Scientist: The residue that stands out at this site is a glycine, the first of three in a loop of the Helicobacter nucleoid-associated protein BKH40_02755. Our binder is a nanobody, and both chains are numbered sequentially, without an antibody scheme.

The target sequence is MFDPKILQNLMGSVQEQIQNYEDEAKNKVFSTKSGGGLVEVKMNGNGEVIDITIDDELLSDKSSLQVLLISAINEANKEVENLKKESAMSKLKDFNLFT

The starting nanobody is EVQLVESGGGLVQAGGSLRLSCAASGRTDSIFAMGWFRQAPGKERTFVARILLGGSATYYADSVKGRFTISRDNAKNTVYLQMNSLKPEDTAIYYCAALGVSNSTRDYDYWGQGTQVTVSS

Predicted complex (target, then binder):
């Protein structure tokens, strides 16, 4: 039997948890490297790029720079998705939704 | 995985020239740079030259600038080291090395077996 007020409270709780995750995730900063460290991308847990470090060696080789940027950014995005997946699985376990 | 095979080493008199070759095979789309290192007897392996496979930018150790030229054959995944004005101190085992796109450390991912270069006075 659906109680509309119980559903509204559940949806409000879910929205609050999403906001709490987003607030925590902004404070998680990590980096990924490509090309032996010639490119480094720093990203937060919300997927925002915080900094990009490029070795001067790449500044005269646009094609190599592009390949290494793509690699580092794609690896960083994979890490963000992993963090989101782990957080979601942890929240589901806390609610005992698997029982 | 990438495999590297060097050739072209040998004995040469001072002032002479040699050309080393390094052929790459396997997952060559996973590397972005190839280069040469050398190791003299009793010494550490040192950098000689590197070429980036995207735009062919080149980099040299100070000790070989103006004498050595690194180049590549795009069609064959082969890198060359042209060594001119050779000196006895260039005597070493020369190793081909390759650096992967996804590598997160400063160490090169792949190494050849090495080829001996001996420069007599």
């Amino acid at each position: 039997m659906f109680d509309p007020k119980i559903l509204q409270n559940l949806m409000g709780s879910v929205q609050e948890q999403i906001q709490n995750y987003e607030d925590e995730a902004k404070n998680k900063v990590f980096s990924t490297k490509s090309g032996g460290g010639l490119v480094e991308v720093k990203m937060n847990g919300n997927g925002e790029v915080i900094d990009i470090t490029i070795d001067d060696e790449l500044l005269s080789d646009k094609s190599s720079l592009q390949v290494l940027l793509i690699s580092a950014i794609n690896e960083a995005n994979k890490e963000v998705e992993n963090l989101k997946k782990e957080s979601a699985m942890s929240k589901l376990k806390d609610f005992n939704l698997f029982t | 995985e990438v495999q590297l095979v060097e050739s072209g080493g040998g004995l040469v008199q001072a002032g002479g020239s040699l050309r080393l070759s390094c052929a790459a095979s396997g997952r060559t789309d996973s590397i972005f740079a190839m280069g040469w290192f050398r190791q003299a007897p009793g010494k550490e392996r040192t950098f000689v030259a590197r070429i980036l496979l995207g735009g062919s930018a080149t980099y040299y150790a100070d000790s070989v600038k103006g004498r050595f030229t690194i180049s590549r054959d795009n069609a064959k995944n082969t890198v060359y080291l042209q060594m001119n004005s050779l000196k006895p101190e260039d005597t070493a085992i020369y190793y081909c090395a390759a650096l992967g796109v996804s590598n997160s450390t400063r160490d090169y991912d792949y190494w050849g077996q090495g080829t001996q270069v001996t420069v007599s006075s």

Colleague: That is target Gly35, which leaves its backbone exposed for lack of a side chain. Nothing here comes from an assay; the structures and all effects on binding are computed.

Scientist: The first round is Gly55Ser + Ser102Gln. In the binder's CDR2, Gly55 hydrogen-bonds through its backbone to target Asp61, while CDR3's Ser102 grazes target Lys33 and Ser71. Is predicted binding weaker or stronger?

Colleague: Weaker, most likely, so the starting design remains the incumbent. The variant has no reliable pose. Glycine may allow a turn that serine strains, but either substitution could be responsible.

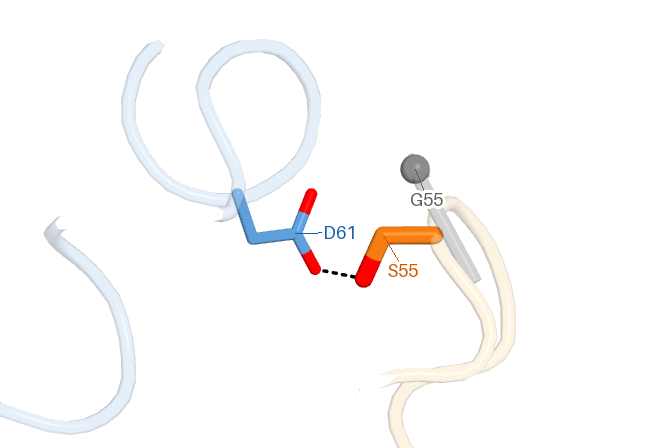
Gly55Ser near target Asp61, with the old side chain gray, the new one orange and target residues blue. In every panel, a dashed line is a polar contact in that particular model; the description keeps to bonds found in a majority of the models.

Scientist: Next is Gly54Leu + Val101Tyr. Binder Gly54's backbone bonds to target Ser64; Val101 pairs backbones with target Gly35 and rests against Val67 and Leu68. Would this bind less well?

Colleague: Yes, less well by prediction, with no dependable placement. Both substitutions add considerable bulk where the chains meet closely, so crowding is plausible.

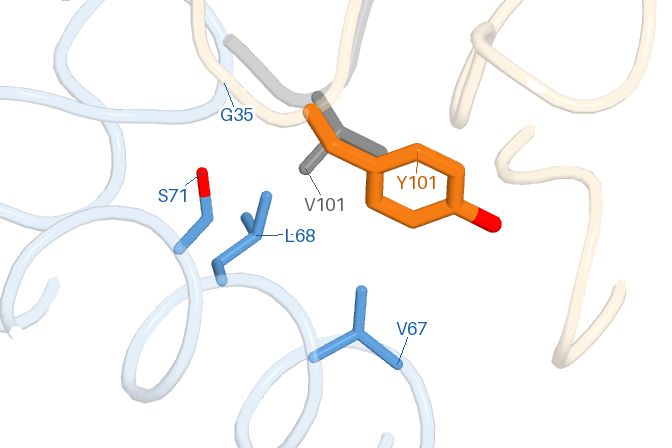
Val101Tyr beside target Gly35, Val67, Leu68 and Ser71.

Scientist: In Tyr59Pro + Thr105Ala, the tyrosine lies against target Glu57 and hydrogen-bonds to its backbone, while the threonine brushes target Gly36 and Gly37. Which binds more tightly, variant or incumbent?

Colleague: The incumbent is predicted to. The variant's position is unresolved. Proline cannot supply the hydroxyl's bond and may distort the binder's strand, though its effect isn't isolated.

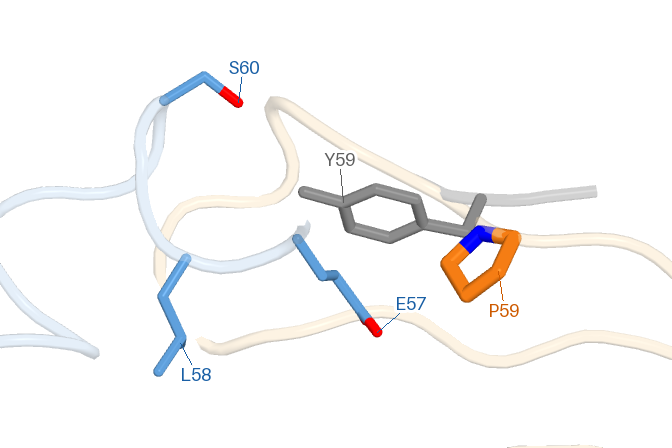
Tyr59Pro near target Glu57, Leu58 and Ser60.

Scientist: Then comes Val101Ile + Ser104Thr, both in CDR3. The valine meets target Gly35, Val67 and Leu68, and the serine skims target Lys33. Is this a worse binder?

Colleague: No, it is predicted to bind better and becomes the incumbent. Binder Ile101 keeps the valine's contacts, and Thr104 now packs against target Lys33. Each gains a carbon, probably filling space without disturbing the backbone pairing.

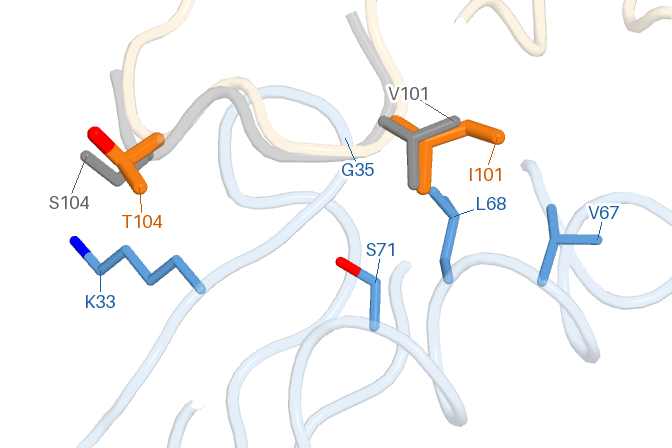
Val101Ile + Ser104Thr with target Lys33, Gly35, Val67 and Leu68.

Scientist: Tyr59Phe + Ile101Met removes the hydroxyl bonded to target Glu57 and replaces the isoleucine lying on target Val67 and Leu68. Weaker or stronger?

Colleague: Much weaker, the predictions say, and no credible pose emerges. The missing hydroxyl could matter, as could exchanging a rigid, branched side chain for a flexible one.

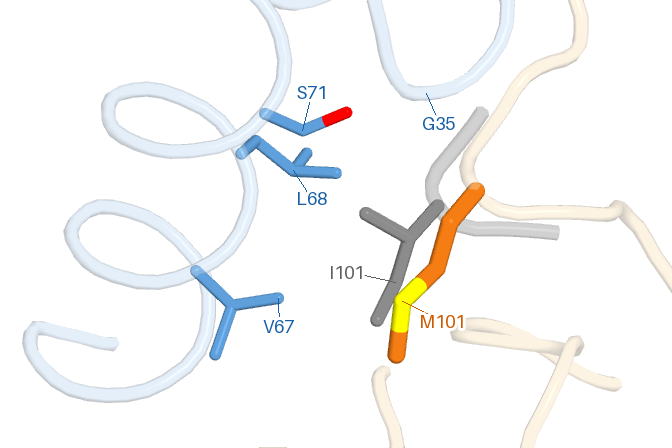
Ile101Met beside target Gly35, Val67 and Leu68.

Scientist: Take Phe32Trp + Ser102Asn. Phe32, in the binder's CDR1, covers target Gly35, Leu38 and Leu68; Ser102 is at the margin, by target Lys33 and Ser71. Does binding suffer?

Colleague: Yes, predicted binding falls. Yet the tryptophan also reaches target Leu58, the asparagine bonds to target Ser71, and binder Arg106 meets target Leu38. These added contacts don't explain the decline.

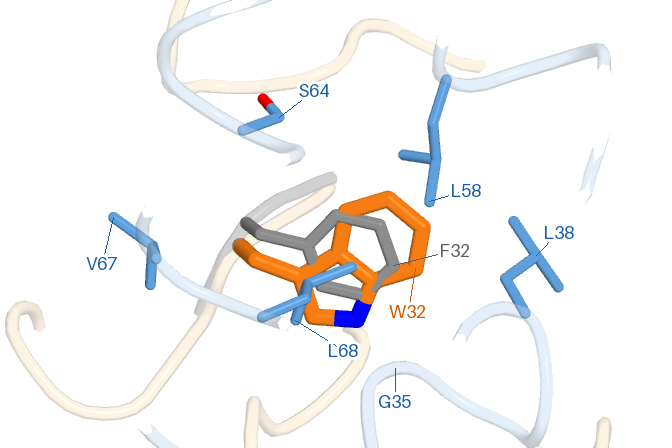
Phe32Trp among target Gly35, Leu38, Leu58 and Leu68.

Scientist: With Ala57Ser + Asn103Ser, the alanine sits against target Asp61, and the asparagine pairs backbones with target Gly35 and Gly36, also leaning on Gly36. Which design binds more tightly?

Colleague: Neither; they look equivalent in prediction, so the incumbent stays. Binder Ser57 hydrogen-bonds to target Asp61, but binder Ser56 loses its own bond there, perhaps an even trade. Ser103 preserves the backbone pairing, which needs no long side chain, and gives up the packing.

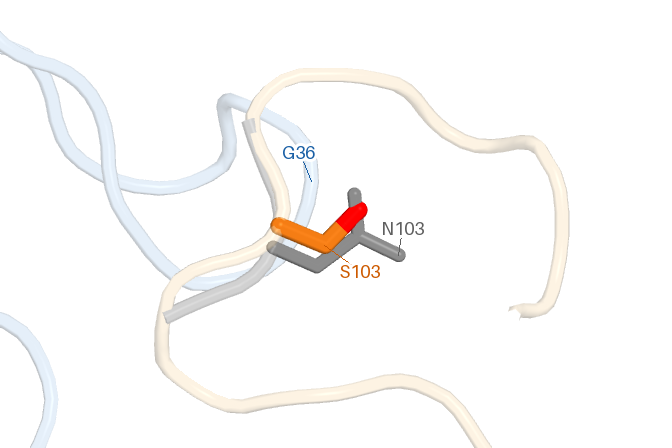
Asn103Ser beside target Gly36.

Scientist: Now Leu52Phe + Asn103Ser. That CDR2 leucine contacts target Asp61 and Ser64, and the asparagine adjoins the target's glycine loop. Is the binder worse for it?

Colleague: No, its modelled binding improves, and both substitutions carry forward. Binder Phe52 additionally reaches target Leu38, Glu57 and Leu58, Ser103 keeps the pairing, and binder Arg106 gains a salt bridge to target Asp55. Since Asn103Ser also appeared in the neutral round, I suspect the ring helps by covering the target's leucines.

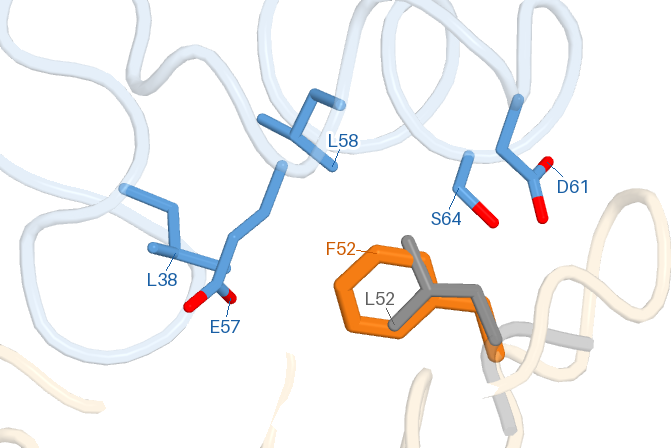
Leu52Phe among target Leu38, Glu57, Leu58, Asp61 and Ser64.

Scientist: What about Ala57Gly + Thr104Ser? The alanine packs against target Asp61 and bonds to it through its backbone; the threonine rests on target Lys33. Weaker or stronger?

Colleague: Far weaker, most likely. Both new residues make only glancing contact, and binder Gly54 and Ser56 lose their backbone bonds to target Ser64 and Asp61. Removing these methyl groups probably costs packing, and the extra glycine may loosen CDR2.

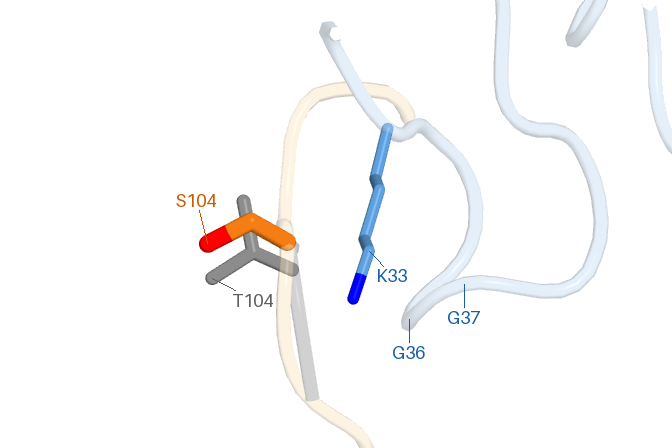
Thr104Ser near target Lys33, Gly36 and Gly37.

Scientist: Phe32Leu + Gly54Ala changes the ring over target Gly35, Leu38 and Leu68, and the glycine bonded to target Ser64. Would it bind less well?

Colleague: Yes, much less well in the model. Binder Leu32 retains only target Leu68. Ala54 trades the bond for packing on target Ser63, and binder residues 55 to 57 lose their backbone bonds to target Asp61. Leucine may underfill the ring's space, but the shift in CDR2 could also matter.

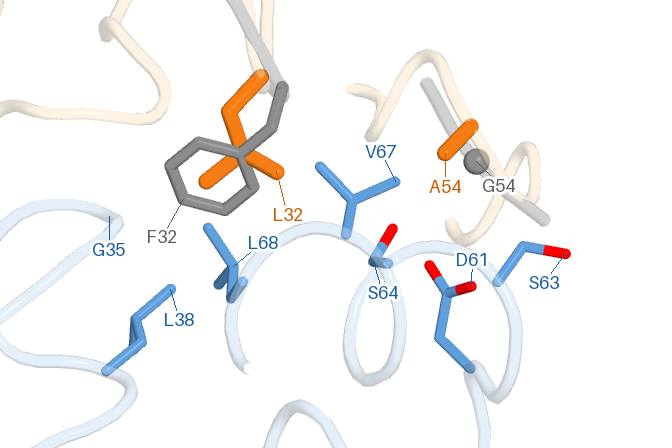
Phe32Leu + Gly54Ala with target Gly35, Leu38, Asp61, Ser63, Ser64 and Leu68.

Scientist: In Leu53Phe + Ser103Asn, the leucine hardly reaches target Ser64, and the serine pairs with target Gly35 and Gly36. Which is tighter, this or the incumbent?

Colleague: The incumbent, by a wide predicted margin. Binder Phe53 gains nothing, and although Asn103 packs on target Gly36 again, binder Arg106 loses its bridge to target Asp55. That may contribute, but the contacts hardly account for so large a drop.

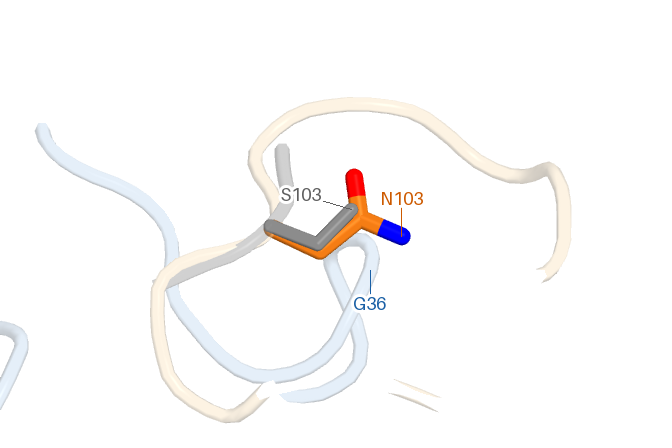
Ser103Asn beside target Gly36.

Scientist: Consider Phe32His + Leu99Phe. The phenylalanine lies on target Gly35, Leu38 and Leu68, while CDR3's leucine now only brushes target Gly35 and Gly36. A worse binder?

Colleague: Yes, far worse by prediction, with no trustworthy arrangement. Polar histidine probably suits the target's leucines poorly, and a ring at binder position 99 might crowd the glycine loop.

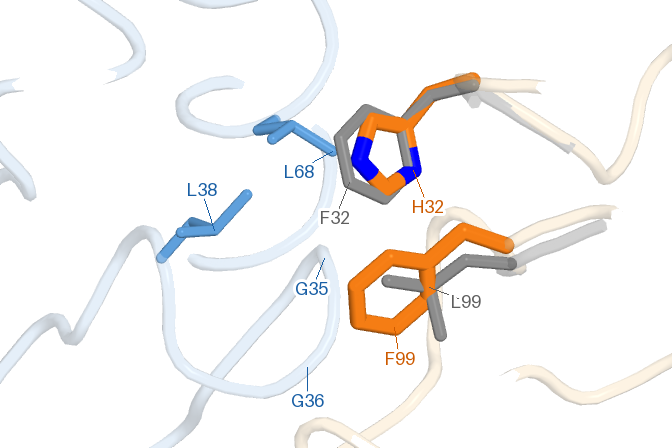
Phe32His + Leu99Phe near target Gly35, Gly36, Leu38 and Leu68.

Scientist: Next, Gly54Ala + Gly100Leu. The first glycine bonds to target Ser64; the second, in CDR3, lightly touches target Gly35 and Gly36. Weaker or stronger?

Colleague: Stronger, most likely, making this the incumbent. Binder Ala54 packs on target Ser63, and Gly55 takes over the bond to target Ser64. Binder Phe32 moves from target Gly35 toward Ser64, Leu99 settles on target Gly36, and Phe52 releases target Glu57 and Asp61. Leu100 scarcely meets the target, so any benefit from it may come through shaping CDR3. Evidently Ala54 can be accommodated, which casts more suspicion on Phe32Leu earlier.

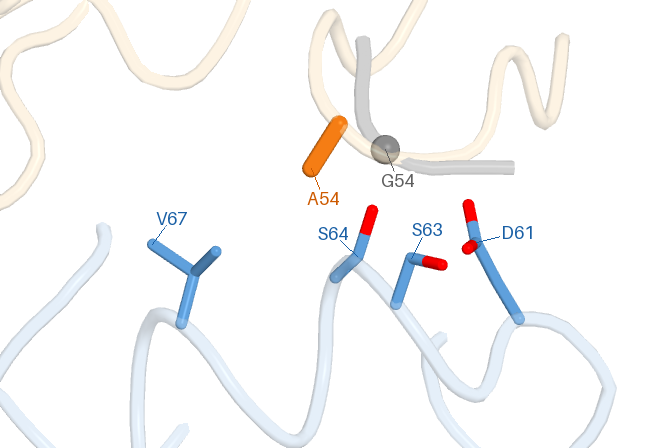
Gly54Ala near target Asp61, Ser63, Ser64 and Val67.

Scientist: Ile101Tyr + Ser103Thr alters the residues pairing backbones with the target's glycine loop; the isoleucine also packs on target Val67. Would it bind less well?

Colleague: Yes, the expected loss is large. The pairing survives and the tyrosine even reaches target Ser71, so the contacts offer no explanation. Still, both variants carrying binder Tyr101 fare poorly, hinting that a compact side chain fits better.

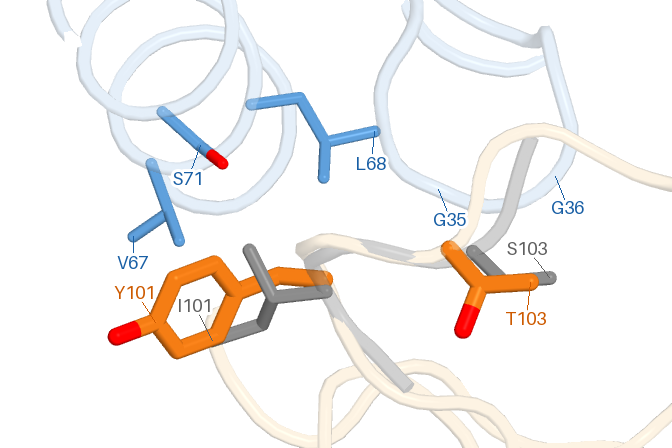
Ile101Tyr + Ser103Thr with target Gly35, Gly36, Val67, Leu68 and Ser71.

Scientist: In Ser103Asn + Arg106Thr, the serine pairs with target Gly35 and Gly36, and the arginine now just skirts target Gly36, Leu38, Asp55 and Glu57. Which design binds more tightly?

Colleague: The incumbent, according to the predictions, and it stays. Binder Asn103 adds packing on target Gly36, while Thr106 merely grazes that glycine. Losing a positive charge near the target's acidic residues may hurt, though the asparagine could share the blame.

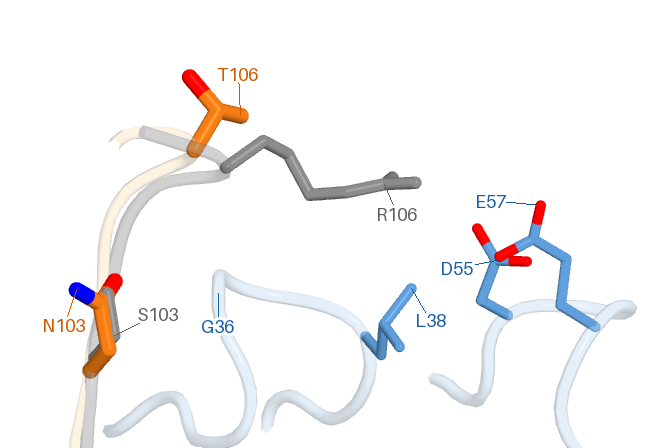
Ser103Asn + Arg106Thr near target Gly36, Leu38, Asp55 and Glu57.

Scientist: Arg50Leu + Gly55Ile replaces the CDR2 arginine salt-bridged to target Glu57 and the glycine bonded to target Ser64. Is that a worse binder?

Colleague: Yes, it is predicted to be much worse, and it has no convincing pose. Leucine cannot balance the glutamate's charge, and branched isoleucine may strain the turn.

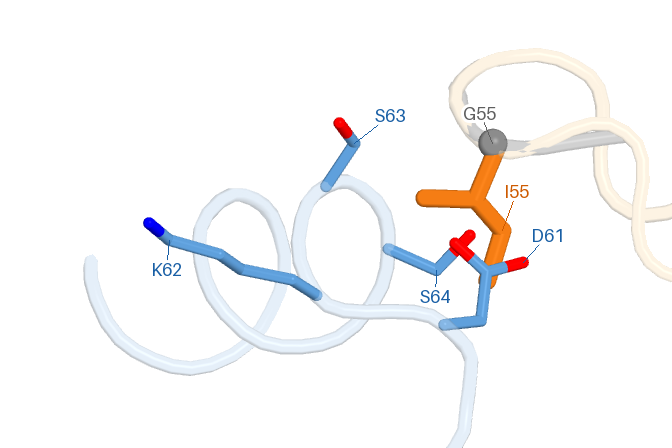
Gly55Ile, laid onto the earlier design's pose, near target Asp61, Lys62, Ser63 and Ser64.

Scientist: With Phe52His + Gly55Lys, the ring covers target Leu38, Leu58 and Ser64, and the glycine bonds to that same serine. Weaker or stronger?

Colleague: Much weaker, most likely. Binder His52 leaves the leucines to hydrogen-bond with target Glu57 and Asp61, and Lys55 rests on target Ser63. Binder Phe32 and Tyr59 regain packing on target Gly35 and Glu57, respectively, but Ala57 loses its bond to target Asp61. The new polar bonds may repay little of the lost hydrophobic burial.

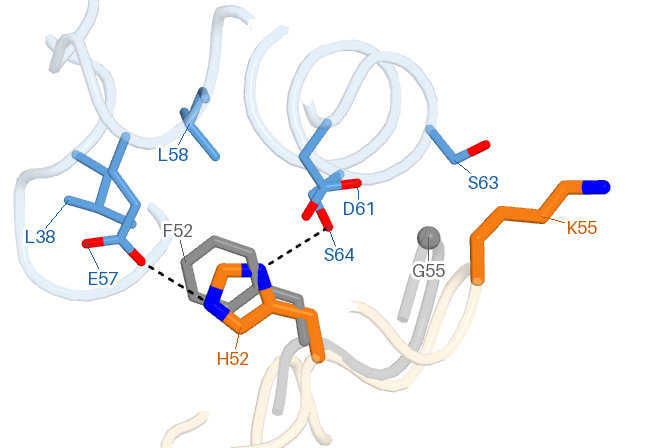
Phe52His + Gly55Lys among target Leu38, Glu57, Leu58, Asp61, Ser63 and Ser64.

Scientist: Then Ser102Asn + Ser103Pro. The first serine just touches target Lys33; the second pairs with target Gly35 and Gly36. Would this bind less well?

Colleague: Yes, far less well by prediction, and its placement is uncertain. Proline has no backbone amide hydrogen and restricts the chain, so it probably disrupts the pairing, although Ser102Asn also appeared in an earlier losing variant.

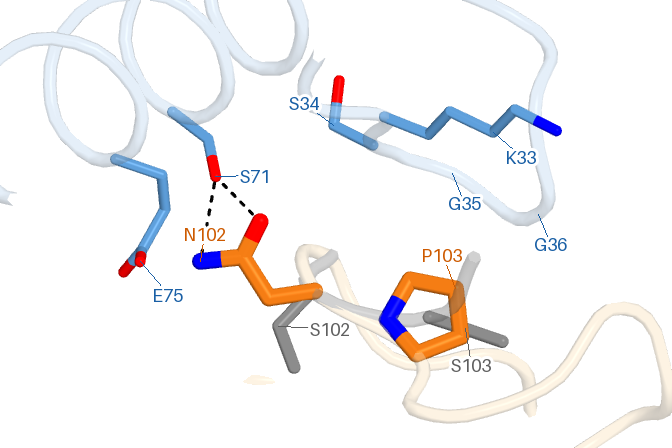
Ser102Asn + Ser103Pro near target Lys33, Gly35, Gly36 and Ser71.

Scientist: Which design comes out best overall?

Colleague: The one carrying Leu52Phe + Gly54Ala + Gly100Leu + Val101Ile + Asn103Ser + Ser104Thr. It is predicted to bind far better than the start, with moderate confidence in its interface.

Its sequence is EVQLVESGGGLVQAGGSLRLSCAASGRTDSIFAMGWFRQAPGKERTFVARIFLAGSATYYADSVKGRFTISRDNAKNTVYLQMNSLKPEDTAIYYCAALLISSTTRDYDYWGQGTQVTVSS

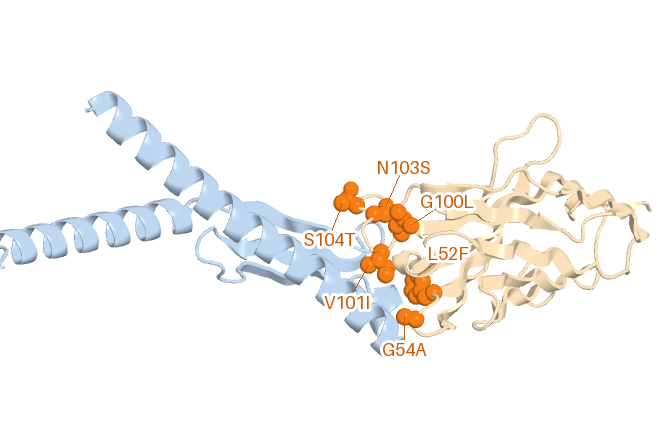
The final complex, with the target pale blue, the binder pale orange and side chains that differ from the start as orange spheres.

Scientist: So what does this target want from a binder?

Colleague: The substitutions came in pairs, so individual preferences are inferences. The predictions favor a CDR3 that pairs backbones with target Gly35 and Gly36, using compact, branched Ile101 against target Val67 and small Ser103 beside the loop. Binder Leu99 and Thr104 add packing on target Gly36 and Lys33, with Leu100 perhaps supporting the shape.

They also favor phenylalanines at binder positions 32 and 52, covering target Leu38, Leu58 and Leu68 between them. The CDR2 turn does best with small residues, Ala54, Gly55 and Ala57, against target Ser63, Ser64 and Asp61. Binder Arg50 supplies a counter-charge for target Glu57, and Tyr59 and Arg106 appear worth keeping.

They disfavor histidine, leucine or tryptophan at binder position 32, histidine at 52, bulk at 54, any side chain tried at 55, tyrosine or methionine at 101, and proline at 59 or 103. Extra contacts alone don't ensure better predicted binding; the modelled gains come with nonpolar additions that preserve the backbone pairing.